Client: The target is the damage-inducible protein DinB from Bacillaceae.

Target sequence: MFTTVNDFVQEWKREAATTQKVLDALTDESLKQEVAPDMYSIGSVAWHITGSSYYFPAQLGIMFEAPDLRKDAPASAAEISETYKSVSDRLSEAVSEQVTDERMNEMVNLFGMDMPVQAVFRLLIQHQAHHRGQLTVLMRQAGVRVPGVYGPSKEEWEAMNAQKS

Starting minibinder: SPDIELDDFEAELVLMMLAEKAAENGGNKVTEQMKYGIALLKDYYERKGDAEGYREHVEKYDPQ

Computed backbone of the complex, before any changes:
Amino acid sequence: MFTTVNDFVQEWKREAATTQKVLDALTDESLKQEVAPDMYSIGSVAWHITGSSYYFPAQLGIMFEAPDLRKDAPASAAEISETYKSVSDRLSEAVSEQVTDERMNEMVNLFGMDMPVQAVFRLLIQHQAHHRGQLTVLMRQAGVRVPGVYGPSKEEWEAMNAQKS
Amino acid sequence: SPDIELDDFEAELVLMMLAEKAAENGGNKVTEQMKYGIALLKDYYERKGDAEGYREHVEKYDPQ
């Protein structure tokens, strides 16, 4: 449970940096990797992570400038990662400027469900972490090098052990 | 009419929220508590042409 705006902002910055690291590893070719035929792809999941970072706060009245995130996912991995950087940075700024600690327990409506602001913020982070987990599996299946999330990747662990002396 | 159109990922999230609320309340209060979310899901299934999905996941909570 988030007690203060600053507790959310600090956690959001750490989580966003981790997500950014994953998105920065994507390639244009990898975006097409699907879970199954006509199901979610790396591109669609990555774009959803980006879009939800705008639309969840928007349901709380927390607004900032962003491109049209309801459009289909870009074919450019660089465009997705750059857009996420912009959106995630602007979110921390908007929350710091627009949300008070007193508002954290205010009831708001998220897609038809009444919940406190602090619960929406927790859901935003957990939802992103869930989809980020989907990305790392799909990236392995596409042959993309996956950076560590909440710990070193296999490749990073092997590099760390190779440097031991 | 709802003021936004759910995409596939958002519909999945709202369905999860609906199921969670139904489990908490035995279903009786869900229609009122999730009124807007139910309207968003109804619109989603209509746009998809998926009457079976609506019937399976939403219809029992829809105030019709």

Consultant: Every structure and outcome here is computed, with each effect judged from a predicted interface rather than measured.

Client: The first design has F9→S and L40→Y. Binder F9 in helix 1 touches target Y40, S44, V45, H48 and H131, and L40 in helix 2 touches target F111. Should we anticipate weaker binding than the starting baseline?

Consultant: Yes, weaker binding is anticipated, and no reliable pose emerges. Serine probably cannot fill the space of an aromatic ring, though the tyrosine may also contribute.

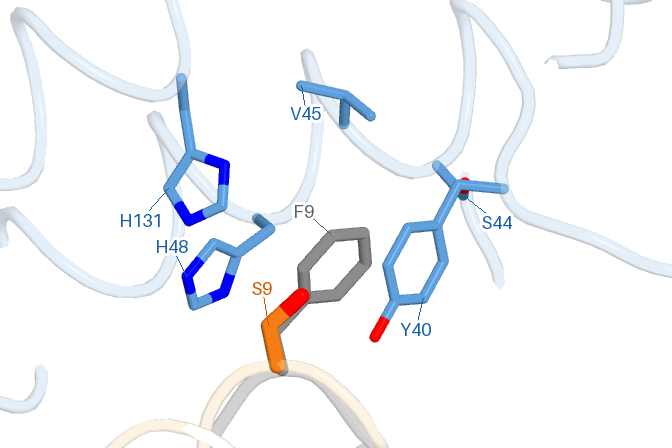
F9→S overlaid on the earlier pose near target Y40, H48 and H131, with the old side chain gray, the new orange and target residues blue. These views use one predicted model apiece and draw its polar contacts as dashes; a bond that most other predictions lack is treated as absent in the text.

Client: In helix 1, E12 hydrogen-bonds to target Y40, and M17 rests on target L110 and M113. Would E12→I with M17→S tighten or loosen the grip?

Consultant: Loosen it, the prediction says, leaving the placement uncertain. Isoleucine cannot make that hydrogen bond and serine offers little nonpolar surface, so either could be responsible.

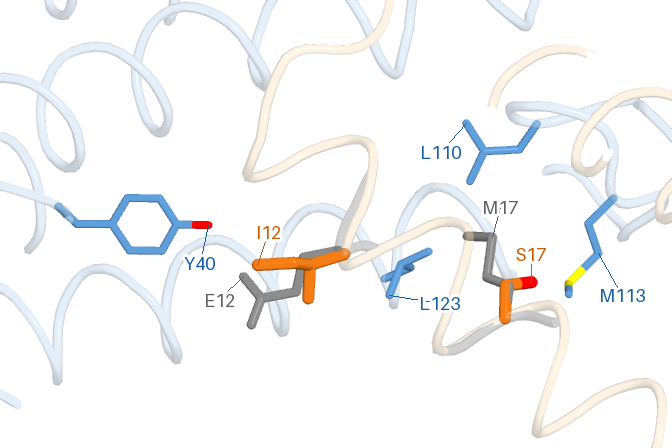
E12→I and M17→S on the earlier pose, with target Y40, L110 and M113.

Client: What is the net effect of I4→F with Q33→E? Loop residue I4 touches target F111, while Q33 in helix 2 only grazes target G112.

Consultant: A predicted gain in binding, so this becomes the baseline. F4 reaches target Y55 and R70 as well as F111. E33 hydrogen-bonds with the backbone at target N109 and D114, despite D114's matching charge, and binder E5 gains a backbone hydrogen bond to target R70. Both broader packing and polar anchoring may help.

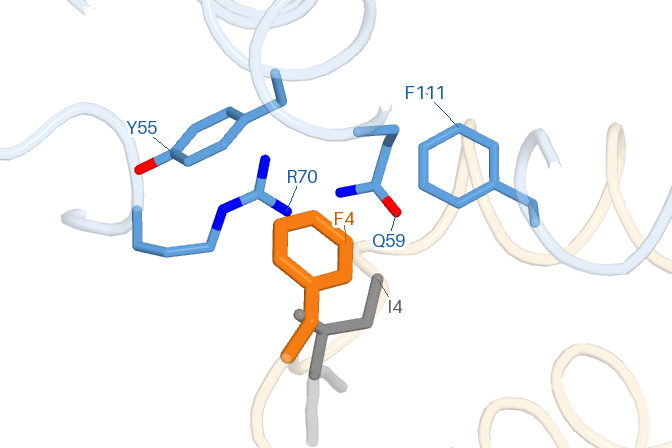
I4→F with target Y55, R70 and F111.

Client: E12 now has no consistent partner, and K21 in helix 1 lies against target M113. Would E12→R with K21→M make a stronger or weaker candidate?

Consultant: Much weaker, it seems, with no dependable pose predicted. The old contacts explain little, though the charge reversal or the lost lysine could matter.

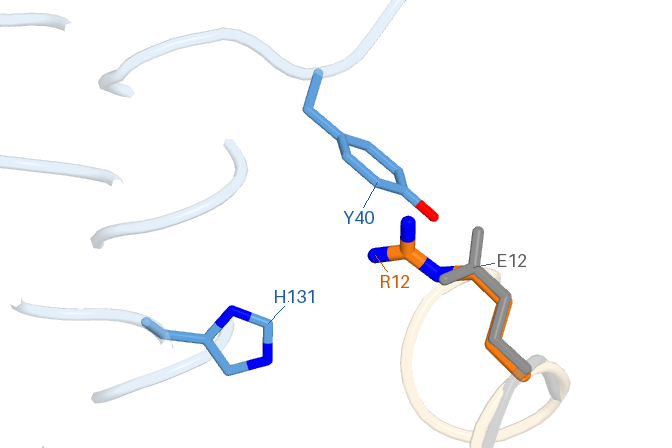
E12→R on the earlier pose, with target Y40 and H131.

Client: Are E5→Y and E33→N likely to strengthen binding? Loop residue E5 bonds to target R70 through backbone, and E33 engages target N109 and D114.

Consultant: No, they are predicted to be about neutral, so the baseline stays. Y5 keeps the backbone bond and leans on target R70, while N33 hydrogen-bonds to target D114. Similar polar links may explain the similar result.

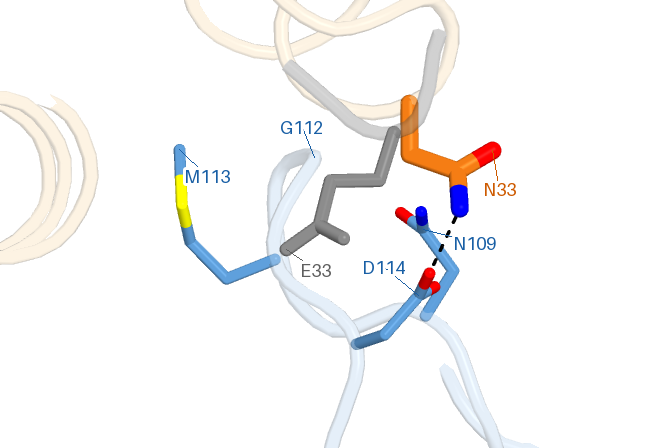
E33→N with target N109 and D114.

Client: Would V14→A with K21→L compromise the hold? These helix 1 residues contact target F111 and M113, respectively.

Consultant: Unlikely; the predicted hold tightens greatly, and both carry forward. A14 still touches target F111, and L21 covers target M113 and M115. The binder shifts, bringing its F9 against target G51, S52 and Y55, while F4 leaves target Y55 and R70 and E5 loses its bond. The reseating may drive the gain, but neither mutation can be credited alone.

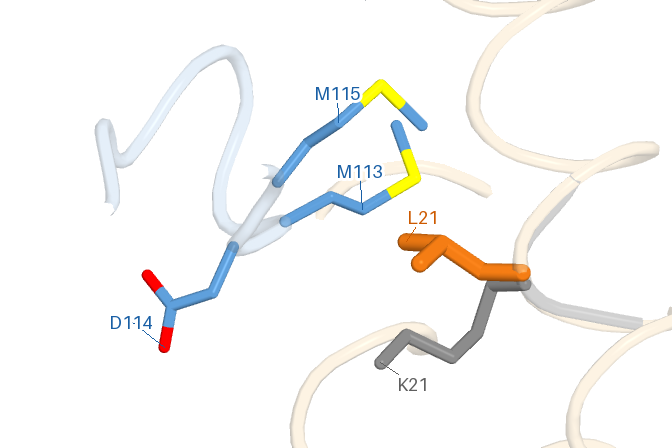
K21→L with target M113 and M115, the old binder overlaid on the new pose.

Client: E20 in helix 1 touches target M115, and L21 touches target M113 and M115. Should we anticipate weaker binding from E20→Q with L21→K?

Consultant: Yes, far weaker binding is anticipated. Q20 moves to target M113, which K21 scarcely reaches. Binder F4 and E5 recover their earlier contacts, and F9 leaves target G51, S52 and Y55. Undoing the shift plausibly undoes its benefit.

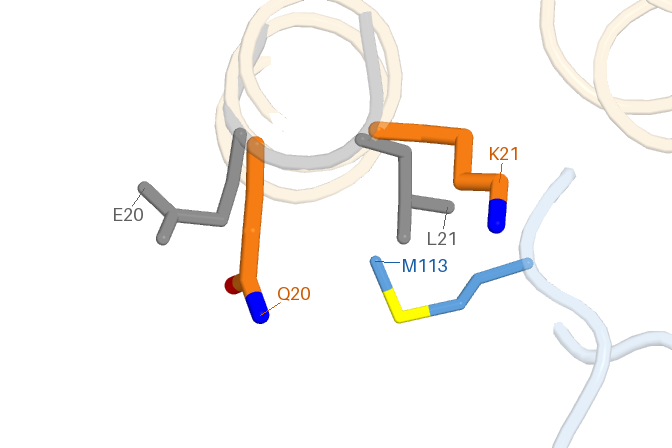
L21→K and E20→Q with target M113, the old binder overlaid on the new pose.

Client: Would M17→I with L21→K tighten or loosen the grip? M17 sits among target L110, F111, M113 and M115, and L21 covers those two methionines.

Consultant: Tighten it, by prediction, giving a new baseline. I17 keeps all those partners, while K21 touches target M113 and hydrogen-bonds to the backbone of target D114. Binder M16 gains target F56, and E20 gains target L123. Branched isoleucine may seat the helix more snugly. Since L21→K also appears in the preceding design, its value probably depends on its neighbors.

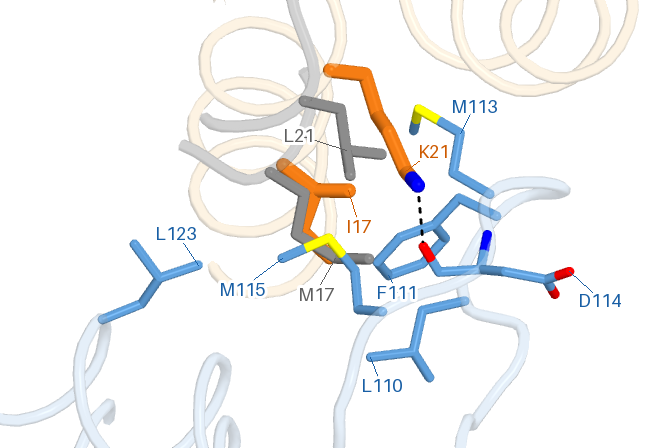
M17→I and L21→K with target L110, F111, M113, D114 and M115.

Client: What is the net effect of D3→P with K21→M? Loop residue D3 has no regular partner, and K21 contacts target M113 and D114.

Consultant: A large predicted loss. P3 makes no lasting contact either, M21 keeps only target M113, and binder E20 leaves target L123. Methionine cannot replace lysine's hydrogen bond, which may matter here, although proline could also alter the loop.

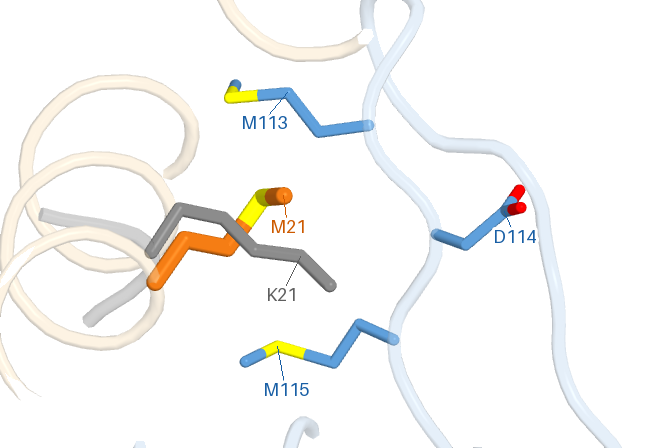
K21→M with target M113, D114 and M115.

Client: F9 nestles against target H48, G51, S52 and Y55, and L18 in helix 1 touches target M113. Would F9→I with L18→A be stronger or weaker?

Consultant: Much weaker, it seems, and the prediction settles on no clear pose. Isoleucine is nonpolar but may fit poorly where a flat ring lies, and alanine removes packing too.

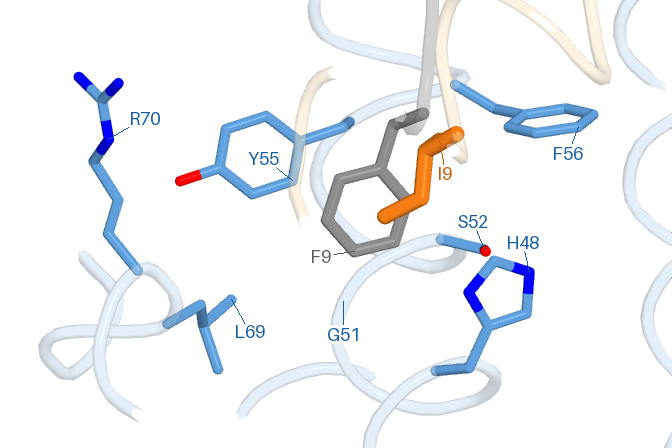
F9→I with target H48, G51, S52 and Y55.

Client: Are E33→S and M34→Y likely to strengthen binding? E33 bonds to the backbone of target D114, and its neighbor M34 just brushes target M113.

Consultant: No, predicted binding falls sharply, without a trustworthy pose. Serine may be too short for that bond, or tyrosine too bulky for its surroundings.

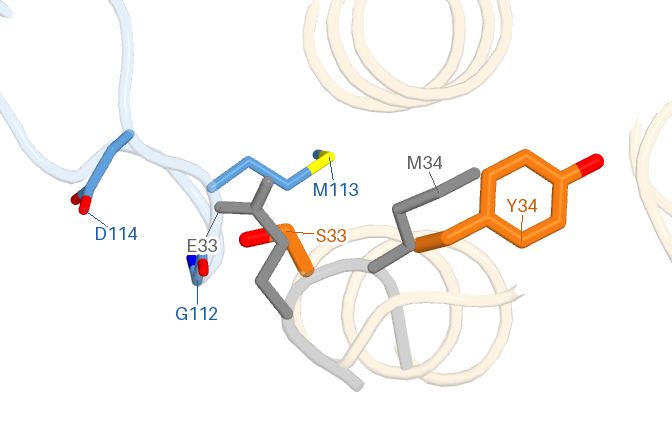
E33→S and M34→Y on the earlier pose, with target M113 and D114.

Client: Would L13→F with K21→M compromise the hold? L13 in helix 1 touches target F56, Q59 and F111, and K21 contacts target M113 and D114.

Consultant: Yes, severely, in the prediction. F13 adds target V120 and L123, but M21 loses target D114 and binder E20 again leaves target L123. Extra contacts do not guarantee a better fit, though the methionine prevents blaming the ring alone.

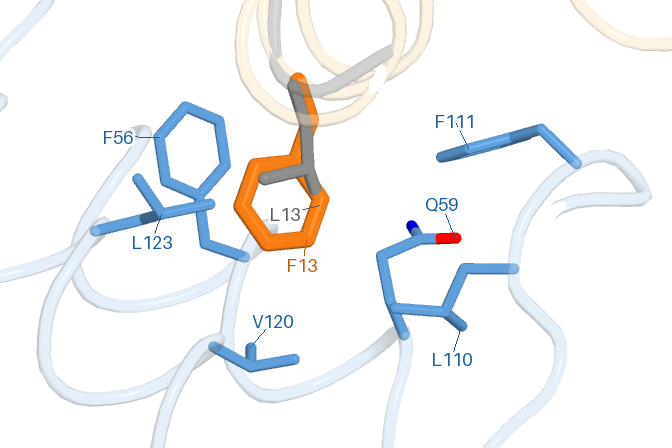
L13→F with target F56, Q59, F111, V120 and L123.

Client: A14 touches target F111, and E20 touches target M115 and L123. Should we anticipate weaker binding from A14→L with E20→M?

Consultant: No, comparable binding is anticipated, and the baseline stands. L14 keeps target F111, and M20 keeps only target M115. Binder E33 and M34 settle against target M113, while G37 loses a backbone hydrogen bond to target F111. Gains and losses may cancel, and position 14 apparently need not be small.

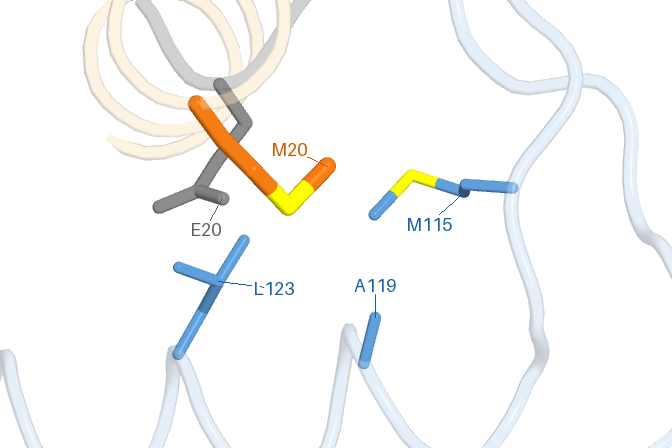
E20→M with target M115 and L123.

Client: Would E10→D with E33→S tighten or loosen the grip? E10 in helix 1 lies against target F111, and E33 bonds to the backbone of target D114.

Consultant: Loosen it greatly, in a prediction with no convincing pose. Both side chains get shorter, so either could fall short of its partner. E33→S recurring in such a result is suggestive, but it never appears alone.

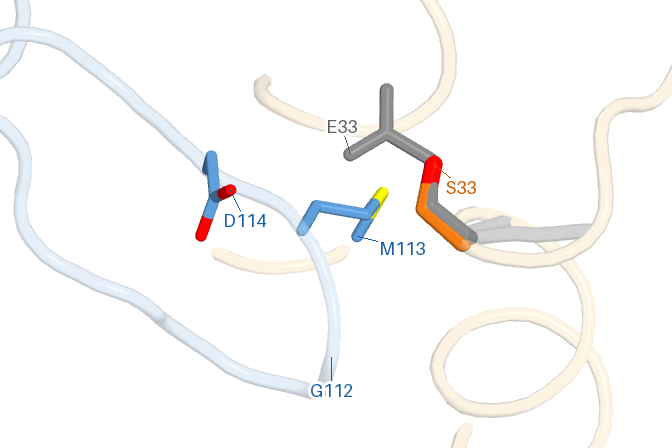
E33→S on the earlier pose, with target G112, M113 and D114.

Client: What is the net effect of L6→Y with E33→Q? Loop residue L6 touches target F111, and E33 has its bond to the target D114 backbone.

Consultant: A predicted loss. Y6 still touches target F111, Q33 hydrogen-bonds to target D114 without the charge repulsion, and binder E10 gains a salt bridge to target R70. These contacts look favorable and do not explain the decline.

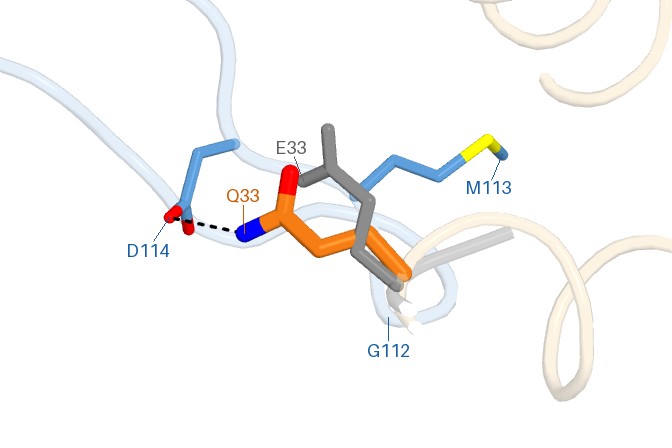
E33→Q with target G112, M113 and D114.

Client: I17 contacts target L110, F111, M113 and M115, and K21 contacts target M113 and D114. Would I17→A with K21→M be stronger or weaker?

Consultant: Far weaker, the prediction suggests. A17 keeps only the target's two methionines, and M21 only M113. Binder L13 picks up target L110, but M16 loses target F56 and E20 loses target L123. Alanine probably underfills this nonpolar patch, perhaps compounding the missing lysine bond.

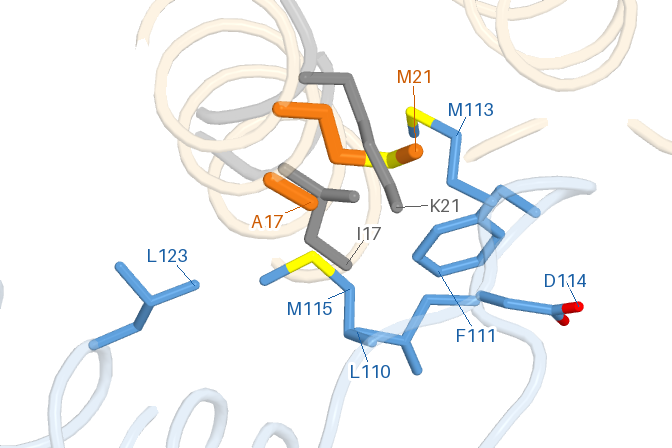
I17→A and K21→M with target L110, F111, M113, D114 and M115.

Client: Are A14→D and G37→N likely to strengthen binding? A14 touches target F111, and G37 in helix 2 shares a backbone hydrogen bond with it.

Consultant: No, they are predicted to weaken it greatly, leaving the pose unresolved. Aspartate puts charge against a nonpolar ring, and asparagine may obstruct the close approach glycine allows.

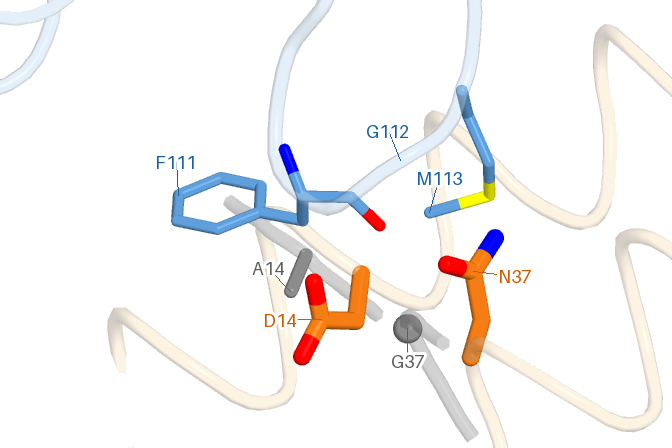
A14→D and G37→N on the earlier pose, with target F111 and G112.

Client: Would D7→Y with E33→W compromise the hold? Loop residue D7 forms a salt bridge with target R70, and E33 bonds to the backbone of target D114.

Consultant: Yes, very substantially by prediction, and no firm pose appears. Tyrosine cannot form the salt bridge, and tryptophan may crowd the target's loop. Either could account for it.

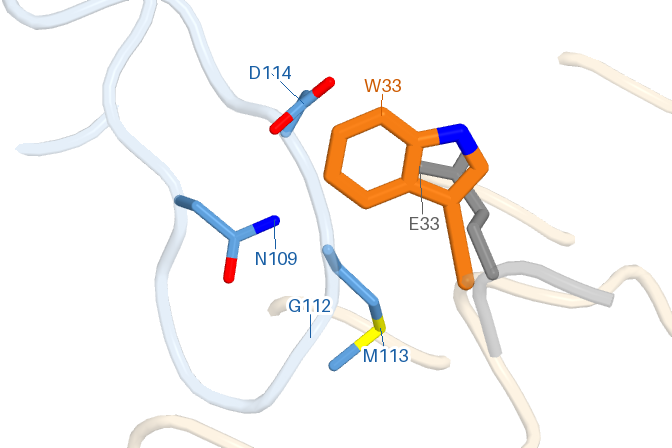
E33→W on the earlier pose, with target N109, G112 and D114.

Client: Which design is best overall?

Consultant: The one obtained with M17→I and L21→K. It differs from the start by I4→F, V14→A, M17→I and Q33→E, with K21 restored. Its modelled interface is confident, and its predicted binding is far better.

Final sequence: SPDFELDDFEAELALMILAEKAAENGGNKVTEEMKYGIALLKDYYERKGDAEGYREHVEKYDPQ

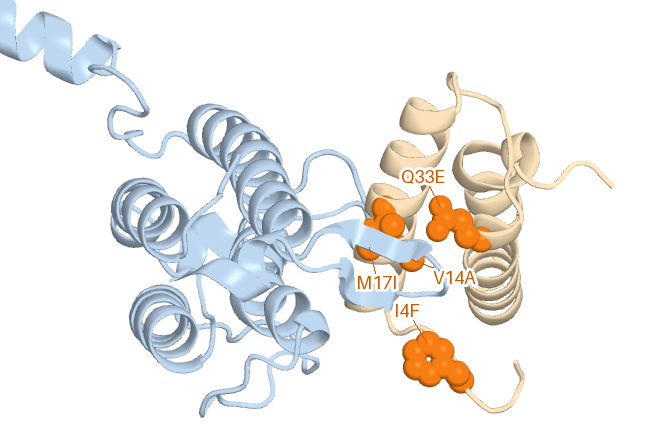
The final complex, with the target pale blue, the binder pale orange and side chains that differ from the start as orange spheres.

Client: What does this target want from a binder?

Consultant: The predictions favor a largely nonpolar helix 1 face, although paired mutations leave individual preferences uncertain. Aromatic F9 lies against target H48, G51, S52 and Y55, L13 and M16 cover target F56, and I17 fills the patch of target L110, F111, M113 and M115. Target F111 is the hub, also surrounded by binder L6, E10, A14, Y36, G37 and L40. Position 14 accepts small or larger nonpolar side chains.

Polar links complete the favored interface: binder D7 with target R70, E12 with target H48, H127 and H131, and K21 and E33 with the backbone of target D114. Leucine at 21 and asparagine at 33 also serve in earlier settings.

The predictions argue against replacing the ring at 9 or the glutamate at 12, shrinking 17, putting charge at 14, adding bulk at 37, and using methionine at 21 or serine or tryptophan at 33.